Changes to a minibinder against a Bacillota glyoxalase superfamily protein

The target was a Glyoxalase/Bleomycin resistance protein/Dioxygenase superfamily protein from Bacillota.

Target sequence: MLFQRIDTVFVLVPHLETAKGWYTKVLELPVLFEDVTNNRIVLKLGETPLTLWKTDTTYESNRPPHFNFFSEDIETAHSHLRNKGVTVEAIETYDSMSSFVFYDPFGNKLEVCSF

Starting binder sequence: MSVEEEADEVIALIEKMMERDKDPGPDIASEFLRYFAMEGDKRAVLIEVYKRMKEKYGEDNEYVQVVLEAVEQ

Here is the predicted structure of the unmutated complex.
Amino acid sequence: MLFQRIDTVFVLVPHLETAKGWYTKVLELPVLFEDVTNNRIVLKLGETPLTLWKTDTTYESNRPPHFNFFSEDIETAHSHLRNKGVTVEAIETYDSMSSFVFYDPFGNKLEVCSF
Amino acid sequence: MSVEEEADEVIALIEKMMERDKDPGPDIASEFLRYFAMEGDKRAVLIEVYKRMKEKYGEDNEYVQVVLEAVEQ
């Protein structure tokens, strides 16, 4: 087997300190470490961390999310984000899966699923 | 980073949000500014952003009003 795991997922952000504050306080993802020299902050998320990567490249508004979060309690996740002032879309259910879209403070489209 | 340089960055970010007009732009800018202001004393930066954006886009622009609200907090 050539590869053993996906090591991280990247979220591109234009302002690293603001992103750190939001992702740690709103999504409650603890910082594992900061590599500011390489414009990255690594956040704890289960077995695959989420890495904030500072870039001058702008996100594209019509791109679907390239990963999603899994939540065991999607209703609580939705209410938490809404109560924190996050822009959230309604929960939608298809067959045995529920999901909703939300946005970070830079307009990155993110998704939560539950099944 | 100077006030002027930081204002440049903030304005560029807000202008990218303005380009996305169809998705939740003003609400996203408001949330960004709320967390930006929590990083420290950003009042001088926010005043500079407001001044420049008001001159460029006019007082009635939705994003100019969002910045004004952040200044007034």

All structures and binding effects here are model predictions, and experiments might show something different.

1. Y35S replaced a tyrosine in the binder's second helix that lay against target G21, W22, K25 and V26. The mutant ranked lower than the starting design, which remained the running best. Serine only grazed target T18, W22 and P105. Binder E31 and R34 picked up contacts, but these apparently could not make up for the surface the ring had covered.

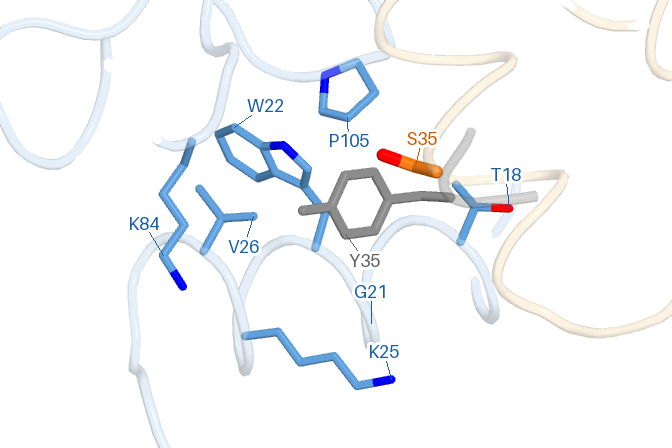
Y35S beside target G21, W22, K25 and V26, with the old side chain gray, the new one orange and target residues blue. The close-ups each come from a single predicted structure, whose polar contacts are dashed; only those that persist from model to model count as bonds in the text.

2. L13F put an aromatic ring in the first helix, where leucine had touched target P14. The change was predicted to impair binding and was dropped. Phenylalanine met target F106 instead of P14, which suggests that the ring fitted poorly in the space leucine had used.

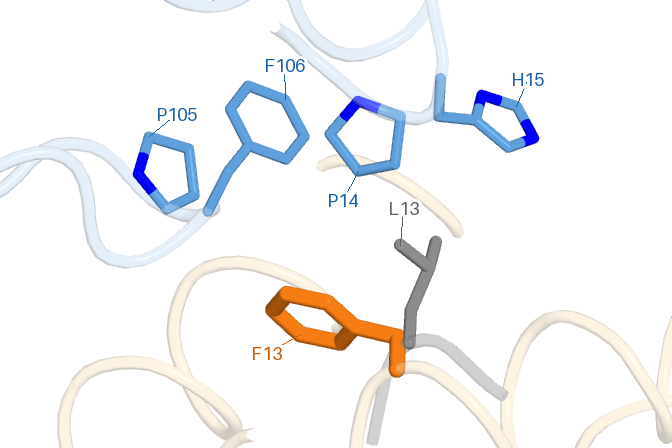
L13F near target P14, H15 and F106.

3. K16R exchanged a first-helix lysine, in faint contact with target T58, for arginine. This mutant scored far below the running best and could not be placed reliably on the target. The positive charge was conserved, and the lysine's sparse contacts did not explain so large an effect.

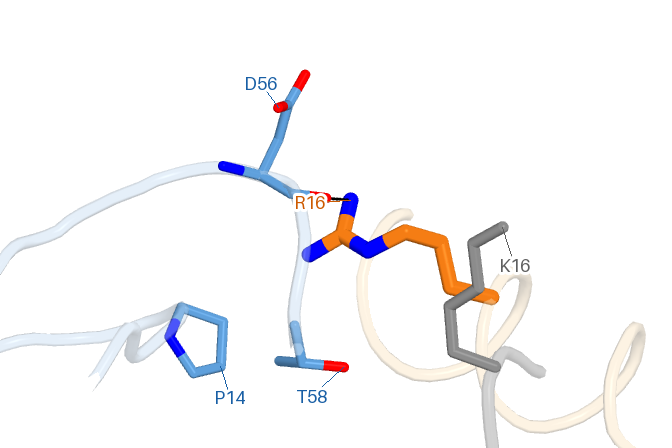
K16R with target P14, D56 and T58.

4. E39F removed a second-helix glutamate that rested on target E17 and T18 and hydrogen-bonded to both the side chain and backbone of T18. It was expected to hurt binding greatly. Phenylalanine lay against target E17 and G21 without those bonds, and binder Y35 lost contact with target K25. A bulky nonpolar ring may have suited this polar spot poorly and disturbed its neighbour one helical turn away.

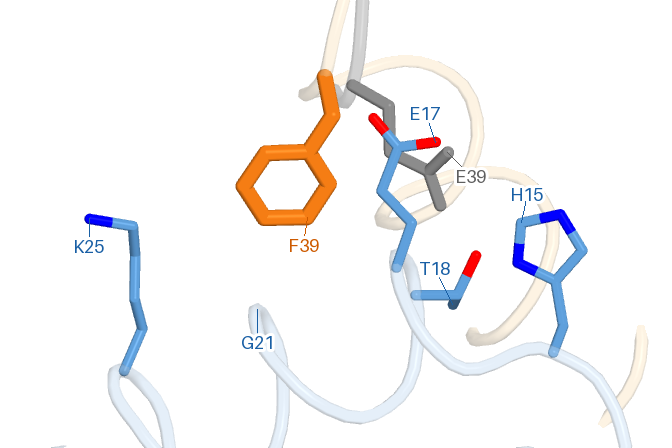
E39F beside target E17, T18, G21 and K25.

5. E31Q swapped an acid for an amide in the second helix, where glutamate had touched and hydrogen-bonded to target W22. The mutant ranked higher and became the running best. Glutamine kept the bond to W22, contacted target G85 and added hydrogen bonds to the backbone of target K84 and G85. Unlike a carboxylate, an amide can donate hydrogen bonds to backbone carbonyls, which probably accounted for the gain.

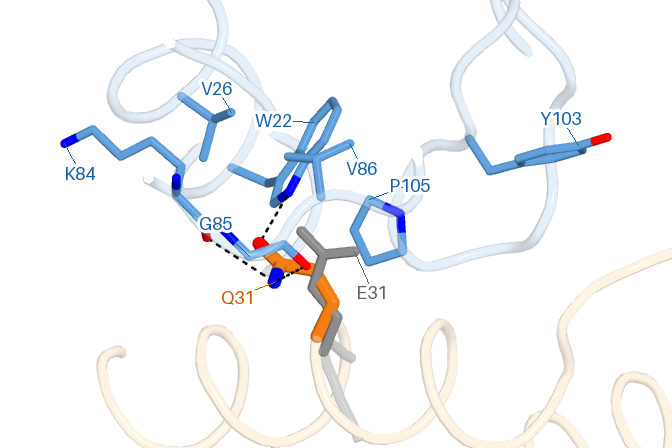
E31Q among target W22, K84 and G85.

6. I28A shortened a second-helix isoleucine that sat against target Y103, P105 and G107. It scored below the running best, the E31Q design. Alanine reached only P105, while binder F32 traded target P105 for H15. A lone methyl group was probably too small to cover this largely nonpolar patch.

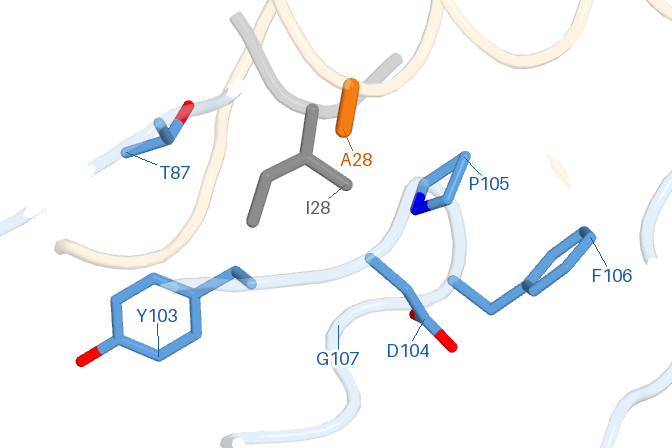
I28A facing target Y103, P105 and G107.

7. D23V+D27T replaced two binder aspartates: D23, in a loop with no lasting target contact, and D27, which brushed target T87 from the second helix. The pair was predicted to impair binding and was not kept. Valine gained contact with target Y103, and threonine lightly touched target G85 and T87. These contacts did not explain the decline, and neither change was tested alone.

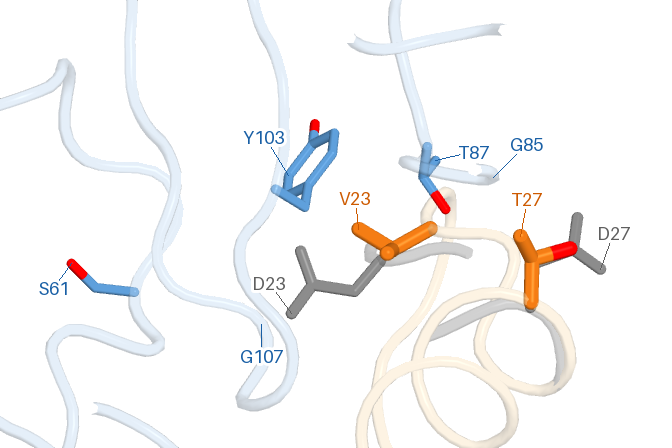
D23V+D27T near target G85, T87 and Y103.

8. Q31F put phenylalanine in place of the binder glutamine that hydrogen-bonded to target W22 and the backbone of K84 and G85. The mutant ranked far lower than the running best. No dependable bound arrangement emerged, plausibly because the ring added bulk and could form none of the amide's hydrogen bonds.

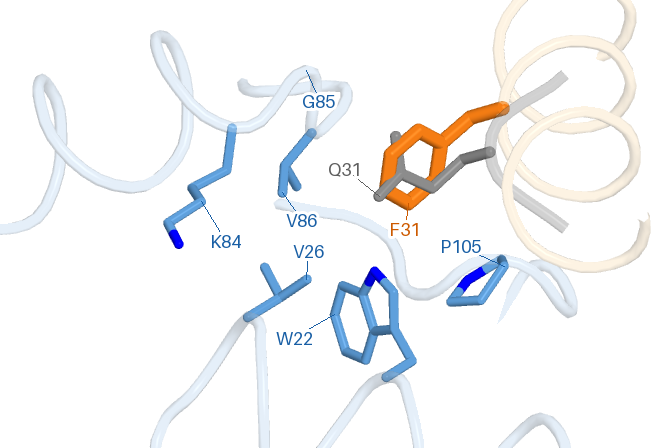
Q31F with target W22, K84 and G85.

9. I28E+M38E introduced two acids into the second helix, where I28 had covered target Y103, P105 and G107 and M38 had just reached target K25. Together they were expected to hurt binding severely. Binder E38 formed a salt bridge with K25, but E28 retained only P105. Binder R20 also lost its hydrogen bond to target G107, and binder F32 shifted from target P105 to H15. A charge on the nonpolar patch was the likelier cause, although the two effects were not separated.

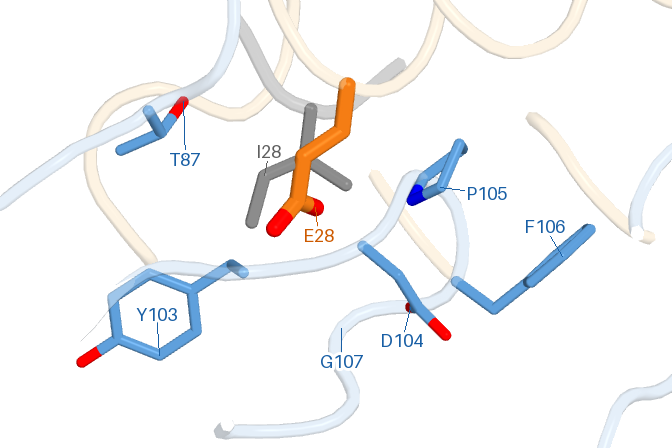
I28E facing target Y103, P105 and G107.

10. R20S trimmed a first-helix arginine that, in the running best, touched target Y59 and hydrogen-bonded to the backbone of target G107. The mutant scored about level, and the change was not adopted. Serine made no lasting contact with the target, so the arginine's interactions seemed to bring little net benefit.

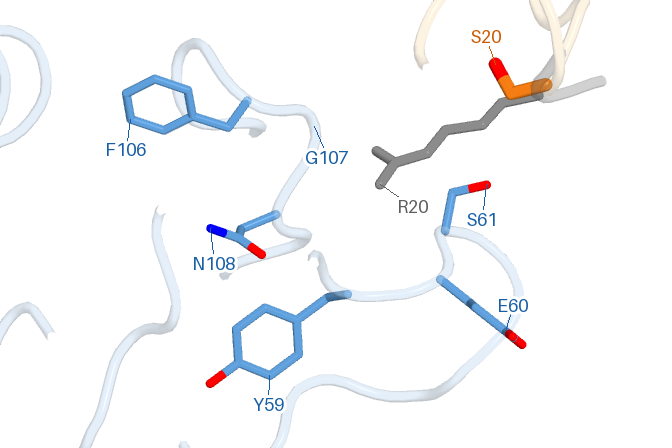
R20S near target Y59, S61 and G107.

11. R20M replaced the same arginine, with its contacts to target Y59 and G107, by a long uncharged side chain. Predicted binding was essentially unchanged, and arginine stayed. Methionine only skimmed target S61 and G107, further evidence that the hydrogen bond from this side chain was dispensable.

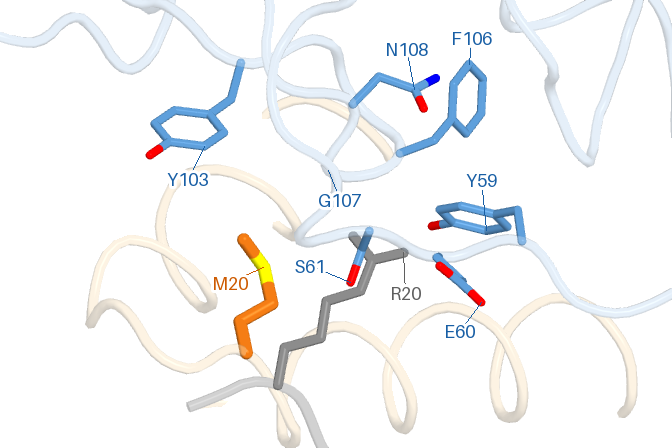
R20M beside target Y59, S61 and G107.

12. I28F enlarged the binder isoleucine that contacted target Y103, P105 and G107. It ranked about even with the running best and was not carried forward. Phenylalanine covered the same residues, though neighbouring contacts shifted: binder P24 lost target Y103, binder R20 lost its bond to target G107, and binder F32 moved from target P105 to H15. The patch appeared to accept either large hydrophobic side chain without rewarding extra bulk.

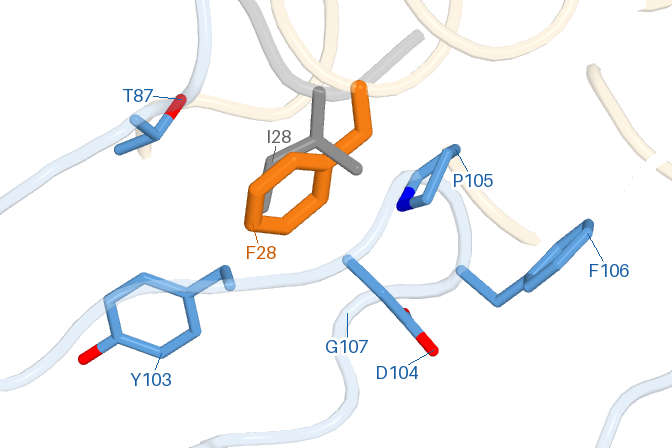
I28F with target Y103, P105 and G107.

13. Q31W substituted tryptophan for the binder glutamine that linked target W22 to the backbone of target K84 and G85. The change was predicted to impair binding sharply, and the binder's position on the target became uncertain. Tryptophan can donate a hydrogen bond, but like phenylalanine it was probably too large and rigid to stand in for the amide.

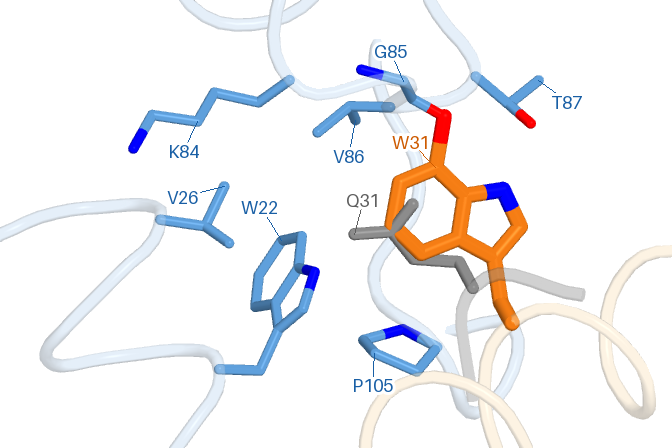
Q31W among target W22, K84 and G85.

14. L13I turned the first-helix leucine that touched target P14 into its beta-branched isomer. The mutant scored above the running best, so L13I joined E31Q. Isoleucine kept P14 and also reached target H15, while binder R20 and P24 lost contact with target Y59 and Y103, respectively. Since size was unchanged, the gain likely came from a better match of shape to this target loop.

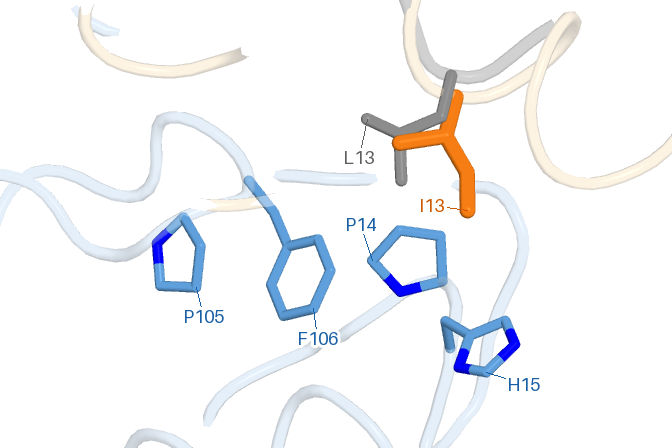
L13I beside target P14 and H15.

15. D21M+P24I changed a first-helix aspartate that had no stable target contact and a second-helix proline that rested on target T87. The pair was expected to help binding, and the mutant became the running best. Methionine settled against target S61 and G107, and isoleucine spanned target T87 and Y103. Binder K16 gained contact with target Y59, while binder R20 let go of G107. Broader nonpolar contact was a plausible reason, but neither change could be credited alone.

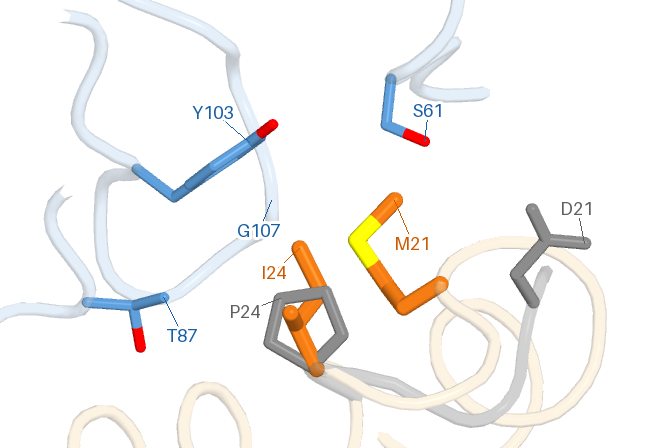
D21M+P24I near target S61, T87, Y103 and G107.

16. Y35F+E39D removed the hydroxyl from the binder tyrosine lying on target W22, K25 and V26, and shortened the binder glutamate that touched target E17 and hydrogen-bonded to T18. The mutant ranked about the same as the running best, which was retained. Phenylalanine kept the ring's contacts and added target G21, whereas aspartate made no lasting contact. Binder M38 gained target K25, and binder K16 lost target Y59. The hydroxyl and the bonds to T18 thus seemed inessential, although a gain from one change could have masked a loss from the other.

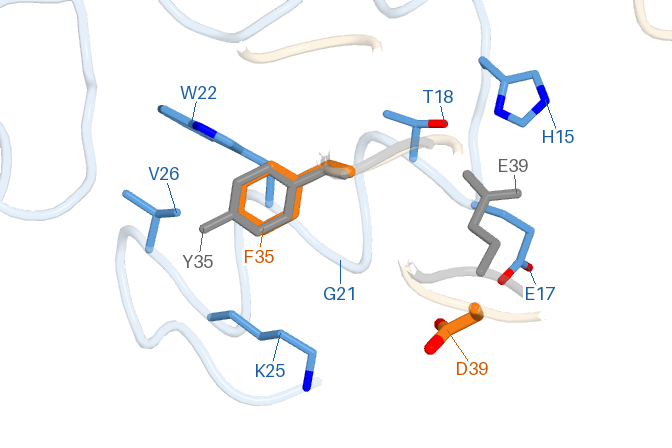
Y35F+E39D with target E17, T18, G21, W22, K25 and V26.

The best design overall carried L13I+D21M+P24I+E31Q. It ranked far higher than the starting design, and its interface was predicted with confidence.

Final binder sequence: MSVEEEADEVIAIIEKMMERMKDIGPDIASQFLRYFAMEGDKRAVLIEVYKRMKEKYGEDNEYVQVVLEAVEQ

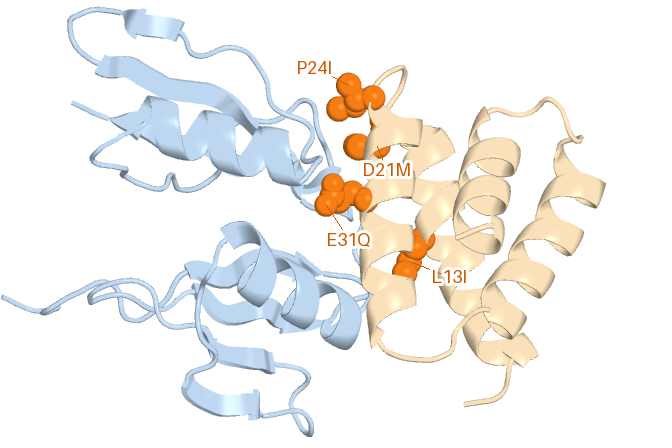
The whole final complex, with the target pale blue, the binder pale orange and the side chains that differ from the start as orange spheres.

The predictions favored a binder with well-fitted hydrophobic side chains on both helices. Binder position 28 needed a large nonpolar residue, isoleucine or phenylalanine, over target Y103, P105 and G107. Position 35 favored an aromatic ring against target W22, K25 and V26, and position 13 did best with isoleucine against target P14 and H15. Binder M21 and I24, as a pair, extended the packing across target S61, G107, T87 and Y103. Binder F32 lay on target T18, P105 and F106, and binder F36 on target H15, but neither was varied.

Among the binder's polar positions, the clearest preference was for glutamine at 31, between target W22 and the backbone around K84. Position 39 accepted glutamate, or aspartate alongside Y35F, and position 20 tolerated both serine and methionine. The predictions disfavored aromatic rings at binder positions 13, 31 and 39, small residues at 28 and 35, arginine at 16, the D23V+D27T pair and, probably, a negative charge at 28.